Engineer: The target is an NAD(P)-binding Rossmann-like domain-containing protein from Duganella, possibly just one domain of it: MNAISFHVAVVGASSAGLACAQLLRDCGGSVSMFDPAQGATILDIWHDEGWRLASREQGTSTGRHDALVLALPAMKAVELLEPLLPMTAMRAFTMAPSRDNCLWLPAVHVGLCGDWLCSGKVRDGALSGRALAARLLHDRATLTTSSSYN

The starting design is a 66-residue minibinder: QKSSREEREVFLKAGKELIAKVRKEGSNVSEADRRKLHNFHFIFKAYFAEFEEFKKVIAQIKELLA

Backbone model:
């Protein structure tokens, strides 16, 4: 049990999304999964005291999330993020694949994972998902340390 | 990564235009435009709060969301 709980929305139940969610849960995170197969096709995201999501099937989600993980194909991730992020942040997509096998935007707590972000010969969505979870967890510990002592 | 002046000018203009649109439409403002207002508030605070030219726009958006 961690001293600070956190809530993550994971969009996409791919191998990357499932691996990311599992590691986050193993480390004490609360994870909500959103995928068309479970009747949650995400059409819009916005930030209002946490990340909010709207699905085709269920409308606006009831929860607010501290972080957002997009485990989607590149074009779908771009469709959701392009309307809201500055061009500087979006240029990270043109630099993929990432040496870190994922993309993490700490200023807004948004992460991307998927086999398309892997830089090695073996494209492995689960590897990407775990890499993203590790980046997110590192920031949680860093923010907690800063918040606690300041 | 620091934003360029050109990028800031684009976002500043977009923010002012959205504010004007929301004020003009009043209760007729679409749910999509209200979400965009929330996003601009968050994104401007996250990436542009250090720039003086954004202080007024951020405050104006906050008032519209209140």
């Amino acid at each position: 049990m961690n001293a600070i709980s956190f809530h993550v929305a994971v969009v996409g139940a791919s191998s990357a999304g499932l691996a990311c969610a599992q590691l986050l849960r193993d480390c004490g995170g609360s994870v909500s999964m959103f995928d068309p197969a479970q009747g949650a096709t995400i059409l819009d995201i916005w930030h209002d005291e946490g990340w909010r999501l709207a699905s085709r099937e269920q409308g606006t989600s009831t929860g607010r999330h501290d972080a957002l993980v997009l485990a989607l194909p590149a074009m779908k991730a771009v469709e959701l993020l392009e309307p809201l992020l500055p061009m500087t942040a979006m240029r990270a997509f043109t630099m993929a694949p990432s040496r870190d096998n994922c993309l993490w935007l700490p200023a807004v707590h948004v992460g991307l994972c998927g086999d398309w972000l892997c830089s090695g010969k073996v494209r492995d969505g689960a590897l990407s998902g775990r890499a993203l979870a590790a980046r997110l967890l590192h920031d949680r510990a860093t923010l907690t340390t800063s918040s606690s002592y300041n | 990564q620091k934003s360029s002046r050109e990028e800031r000018e684009v976002f500043l203009k977009a923010g002012k235009e959205l504010i004007a649109k929301v004020r003009k439409e009043g209760s007729n403002v679409s749910e999509a435009d209200r979400r965009k207002l929330h996003n601009f508030h968050f994104i401007f605070k996250a990436y542009f709060a250090e720039f003086e030219e954004f202080k007024k726009v951020i405050a104006q958006i906050k008032e519209l969301l209140a």

Where do they meet?

Analyst: The binder's second helix lies against target strand residues, including Asp44 to His47, Ala107 and Val108. Both its first and second helices touch a mostly helical target stretch from Leu84 to Thr88. All structures and binding outcomes here are computed predictions, not laboratory measurements.

Engineer: Each step changes the best design so far. Take E7M, in the first helix, where Glu7 touches target Pro86 and Met87 and hydrogen-bonds to the backbone of Met87 and Thr88. My colleague expects poorer binding. Do you?

Analyst: No, predicted binding is comparable, so Glu7 stays. Methionine trades those contacts for target Ala89, while binder Ile43 gains target Val108 and binder Tyr47 loses target Pro86. The new packing may offset the lost hydrogen bonds.

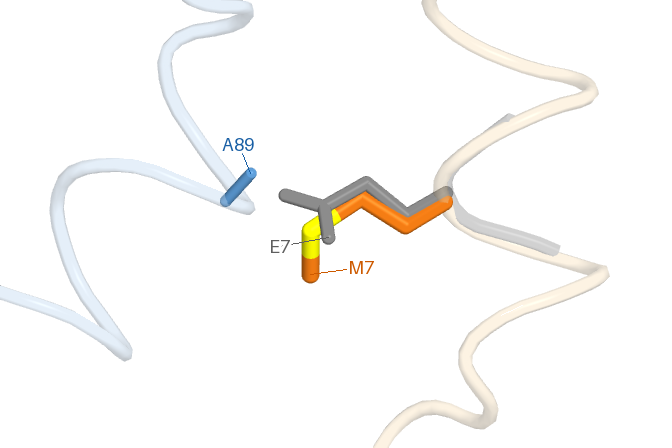
E7M near target Ala89, with the old binder laid onto the new pose, the old side chain gray, the new one orange and the target's residues blue. Dashes in these pictures mark polar contacts in a single prediction; the discussion ignores those that don't recur across predictions.

Engineer: In the second helix, Tyr47 rests against target Pro86, Ala107 and Val108. Does Y47Q improve predicted affinity?

Analyst: No, it comes out about equal, and the change is dropped. Glutamine keeps only Ala107, which may be enough here, although binder Glu7 also loses target Pro86 and its hydrogen bond to Met87.

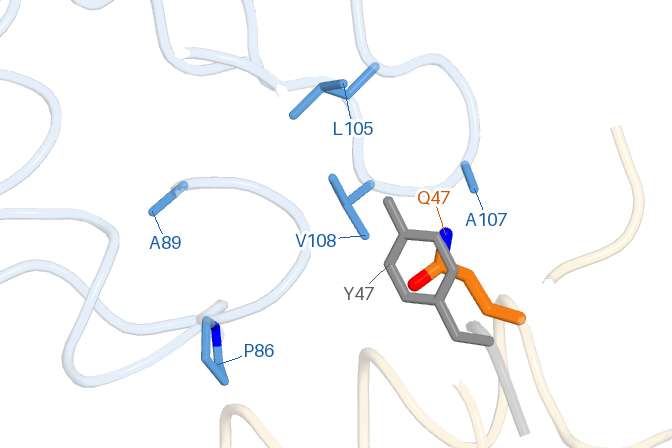
Y47Q with target Pro86, Ala89, Leu105, Ala107 and Val108.

Engineer: Arg35, in the same helix, forms a salt bridge with target Asp44, lies against Trp46 and hydrogen-bonds to Thr60. Is R35D worth synthesizing for tighter binding?

Analyst: No, predicted binding is far worse. No reliable pose emerges, but aspartate would plausibly be repelled by target Asp44.

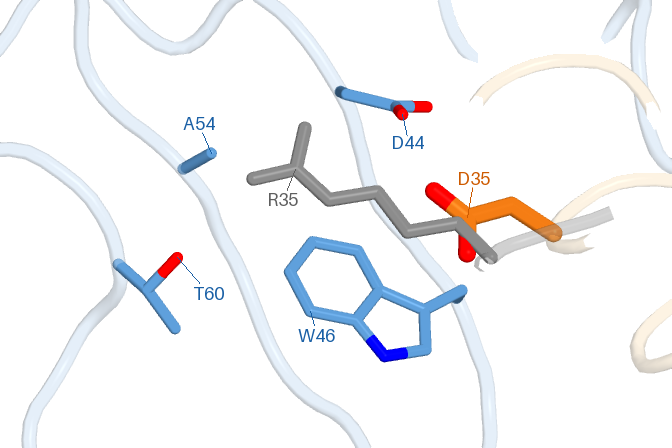
R35D with target Asp44, Trp46, Ala54 and Thr60.

Engineer: Glu31, also in the second helix, has no steady target contact. Is my colleague right to expect weaker binding from E31V?

Analyst: No, modelled binding is comparable, and Glu31 stays. Valine makes no consistent contact either, which probably explains the tolerance.

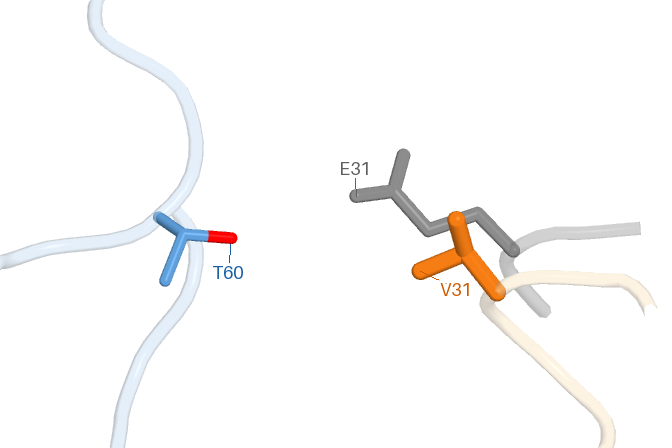
E31V with target Thr60.

Engineer: R35S replaces the arginine that meets target Asp44, Trp46 and Thr60 with a small, neutral residue. Is computed affinity better?

Analyst: No, it is far poorer, and the binder cannot be placed with confidence. Serine brings no negative charge, so losing arginine's interactions seems damaging in itself.

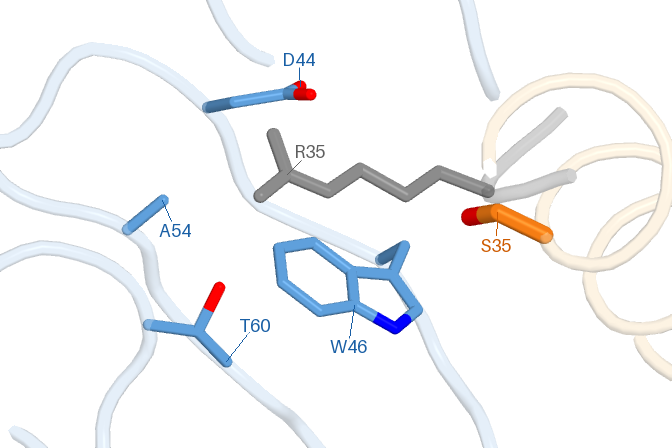
R35S with target Asp44, Trp46, Ala54 and Thr60.

Engineer: Asn39, in the second helix, hydrogen-bonds to the backbone of target Ile45 and His47 and touches Trp46 and Leu84. Is N39Q worth making?

Analyst: No, it is predicted to bind worse. Glutamine retains only the His47 bond and Leu84 contact, and binder Arg35 loses its bond to target Thr60. The extra methylene probably pushes the amide out of position to bridge both backbone sites.

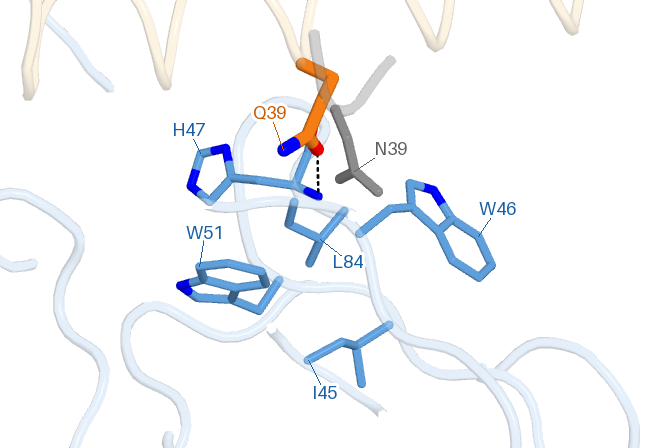
N39Q among target Ile45, Trp46, His47, Trp51 and Leu84.

Engineer: E7L removes the glutamate that meets target Pro86, Met87 and Thr88. My colleague predicts poorer binding. What is your view?

Analyst: The prediction agrees. Leucine finds no steady contact, and binder Tyr47 loses target Pro86. Unlike flexible methionine, it apparently offers nothing in exchange for the hydrogen bonds.

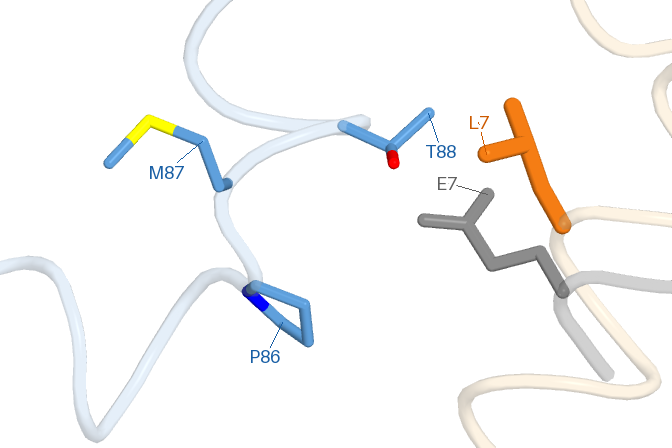
E7L with target Pro86, Met87 and Thr88.

Engineer: Ser3, in the binder's opening loop, just grazes target Thr88. Does S3F raise predicted affinity?

Analyst: Yes, by a large margin, making this the best design so far. Phenylalanine only brushes target Met87 and Thr88. Binder Ile43 gains target Leu85, while binder Glu7 and Tyr47 lose target Pro86, and Glu7 loses its bond to target Met87. The interface may settle differently, but these contacts do not explain so large a gain.

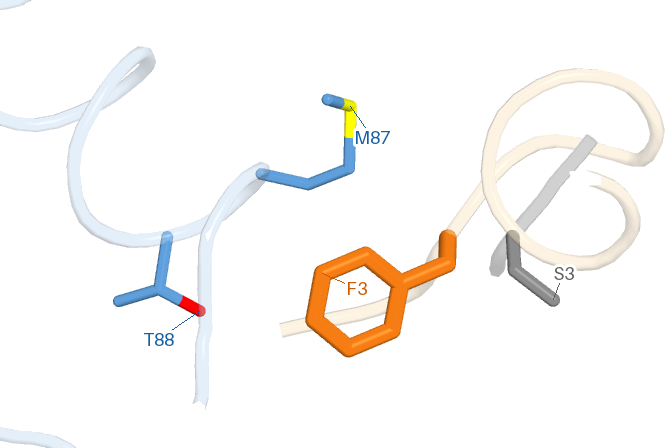
S3F beside target Met87 and Thr88.

Engineer: With S3F carried forward, Phe11 in the first helix sits against target Leu85, Pro86 and Met87. Is F11M worth synthesizing?

Analyst: Probably not; predicted binding looks unchanged, so Phe11 stays. Methionine touches only Pro86, suggesting that a flexible hydrophobic chain can suffice.

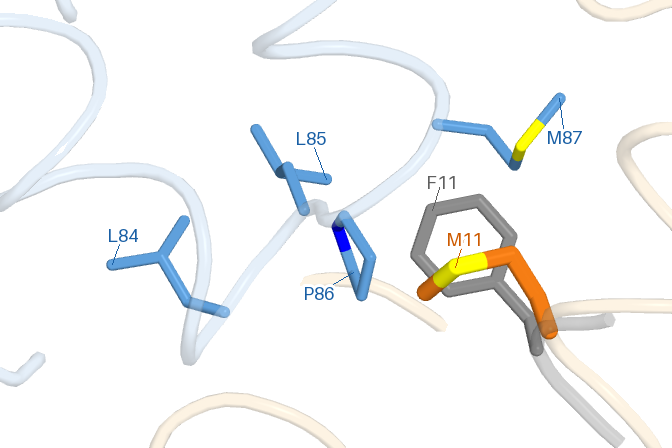
F11M with target Leu84, Leu85, Pro86 and Met87.

Engineer: N39R replaces the asparagine bridging the backbone of target Ile45 and His47. Does it bind more poorly, as my colleague expects?

Analyst: Yes, far more poorly in the prediction. Arginine forms a salt bridge with target Asp44, keeps the Ile45 bond and touches Trp46, Pro83 and Leu84, but loses the His47 bond. Added contacts apparently cannot replace asparagine's precise fit.

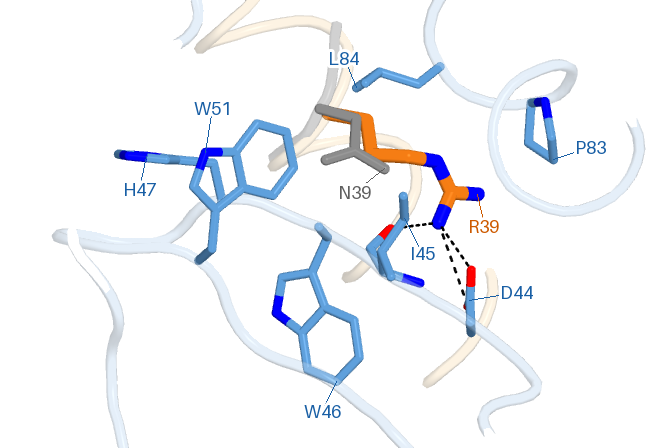
N39R among target Asp44, Ile45, Trp46, His47, Pro83 and Leu84.

Engineer: Lys36, in the second helix, leans on target Pro83. Does K36I give better modelled affinity?

Analyst: No, poorer. Isoleucine hardly reaches Pro83, and binder His38 loses target Trp46. Lysine's longer, flexible chain may span the gap better.

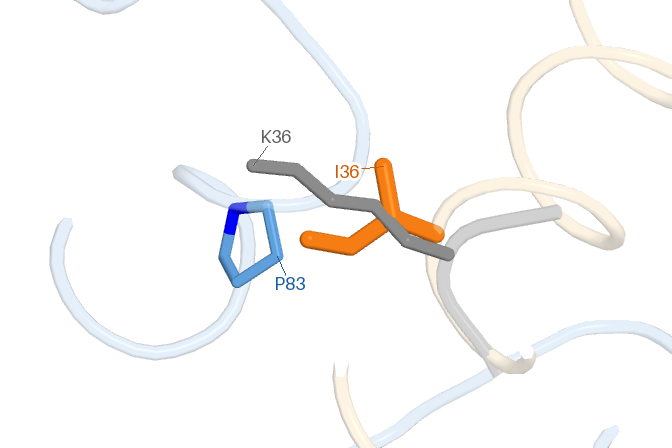
K36I beside target Pro83.

Engineer: R35N puts an amide where arginine meets target Asp44, Trp46 and Thr60. Should I make it for tighter binding?

Analyst: No, it is expected to bind far worse. Asparagine hydrogen-bonds to Asp44 and Trp46 and still lies against the latter, but the salt bridge and Thr60 bond are gone. Charge and reach probably both matter.

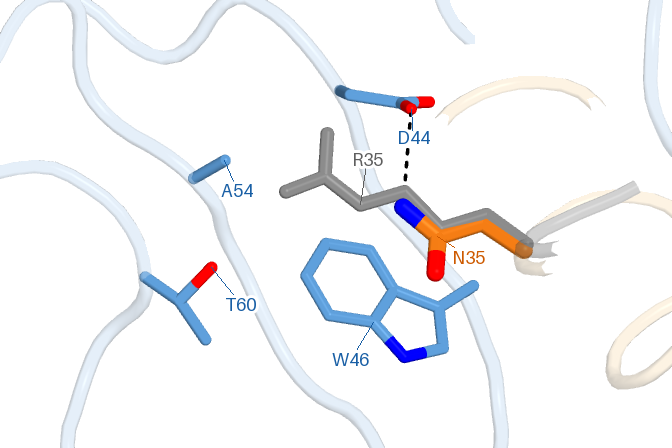
R35N with target Asp44, Trp46, Ala54 and Thr60.

Engineer: Binder Tyr47 now touches target Ala107 and Val108. My colleague expects Y47V to weaken binding. Is that so?

Analyst: Yes, predicted binding is far weaker. Valine only skims both residues, binder His38 loses target Trp46, and binder Ile43 loses target Leu85. Since glutamine is tolerated in the starting design, valine's short, branched shape may matter more than the missing ring.

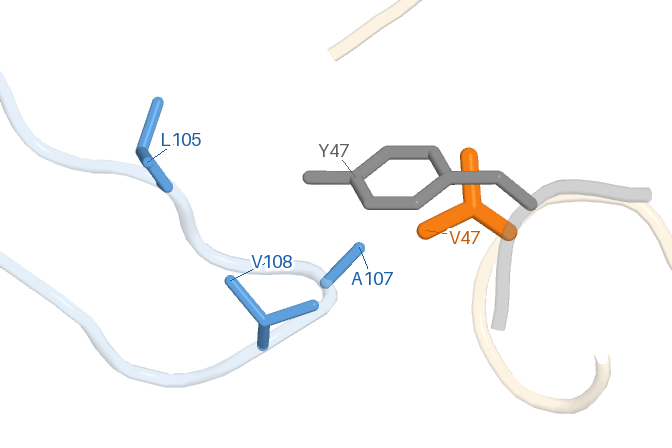
Y47V with target Leu105, Ala107 and Val108.

Engineer: Binder Glu7 now touches target Met87 and forms a salt bridge with Arg91. Does E7P improve computed affinity?

Analyst: No, it is far poorer. Like leucine, proline makes no steady contact. It also lacks a backbone amide hydrogen and may distort the first helix.

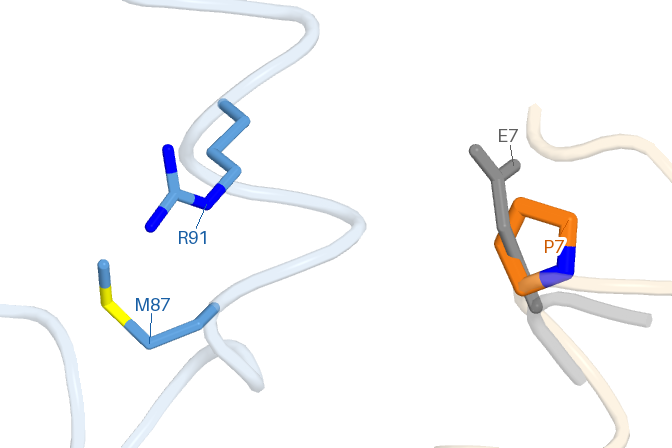
E7P with target Met87 and Arg91.

Engineer: R35W swaps the arginine contacting target Asp44, Trp46 and Thr60 for a large aromatic residue. Is it worth synthesizing?

Analyst: No, modelled binding is far worse. Tryptophan rests against target Asp44, Trp46 and Ala54, while binder His38 loses target Trp46. Bulk seems no substitute for the salt bridge and hydrogen bond.

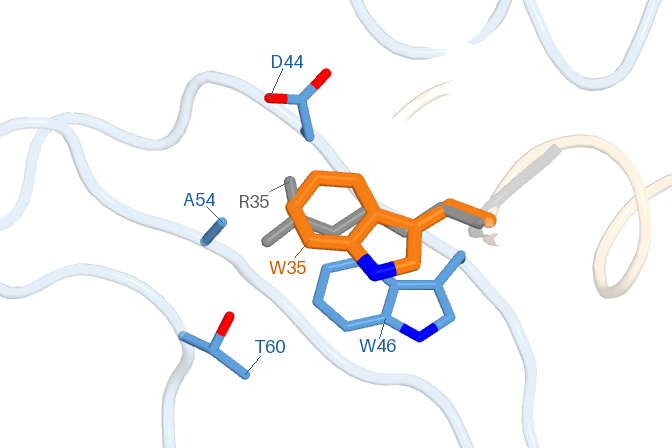
R35W with target Asp44, Trp46, Ala54 and Thr60.

Engineer: F11I removes the ring covering target Leu85, Pro86 and Met87. My colleague expects poorer binding. Do you agree?

Analyst: Yes, that is the prediction. Isoleucine touches target Pro86 and Ala89, and binder Phe3 also gains Ala89. Branching near the backbone may fit here less well than phenylalanine or methionine does.

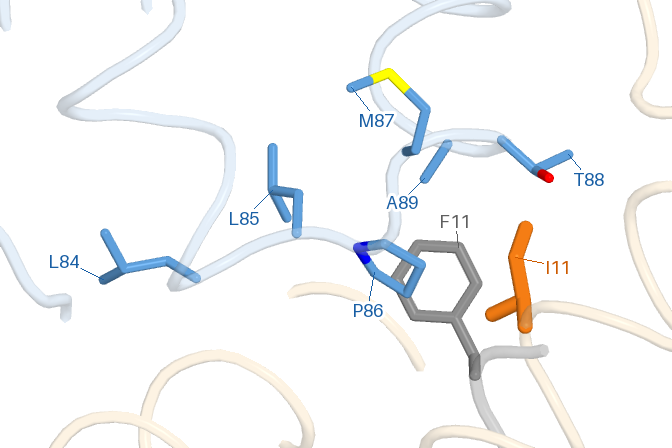
F11I with the target stretch from Leu84 to Ala89.

Engineer: N39L puts a similarly sized residue where asparagine bonds to the backbone of target Ile45 and His47. Is predicted affinity better?

Analyst: No, far poorer, with no dependable pose to inspect. Leucine's side chain cannot hydrogen-bond, which supports the idea that this position needs both backbone bonds.

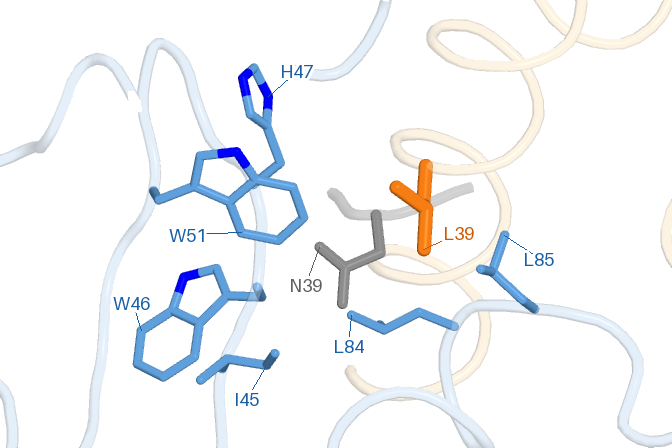
N39L with target Ile45, Trp46, His47, Trp51, Leu84 and Leu85.

Engineer: Phe40, in the second helix, lightly brushes target Pro83 and Leu84. Is F40K worth making for tighter binding?

Analyst: Yes, likely so: predicted binding is better, and the change is kept. Lysine only grazes Pro83, but binder Gln1 gains a hydrogen bond to target Thr88, and binder Tyr47 gains target Leu85. A polar, helix-friendly residue may suit this edge of the interface, though its own contacts do not explain the gain.

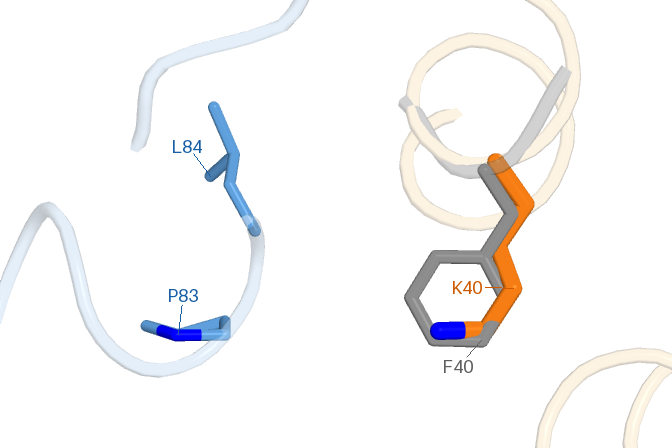
F40K beside target Pro83 and Leu84.

Engineer: Which design is best overall?

Analyst: The one carrying S3F and F40K, which has a confidently modelled interface and is predicted to bind far better than the start: QKFSREEREVFLKAGKELIAKVRKEGSNVSEADRRKLHNKHFIFKAYFAEFEEFKKVIAQIKELLA

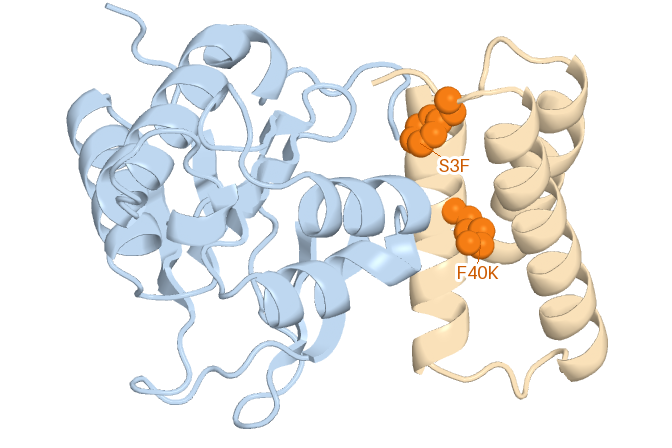
The whole final complex, with the target pale blue, the binder pale orange and the side chains of binder Phe3 and Lys40 as orange spheres.

Engineer: What does this target want from a binder?

Analyst: Above all, the predictions favor two polar anchors on the second helix. Arg35 supplies a long, positive side chain that reaches target Asp44, Trp46 and Thr60. Asn39 supplies a short amide that bridges the backbone of target Ile45 and His47. Every replacement tried at either position lowers predicted binding.

Around them, the predictions favor phenylalanine or methionine at binder position 11, against target Pro86, and enough reach at binder position 47 to meet target Ala107. They also prefer phenylalanine at binder position 3 and lysine at 40, for less certain reasons. Binder His38, Phe42, Ile43, Lys45 and Ala46 add contacts, but no change tests them.

The predictions argue against isoleucine at binder positions 11 and 36 and valine at 47, all branched close to the backbone. They likewise disfavor leucine or proline at binder position 7, where glutamate or methionine stays in touch with the target.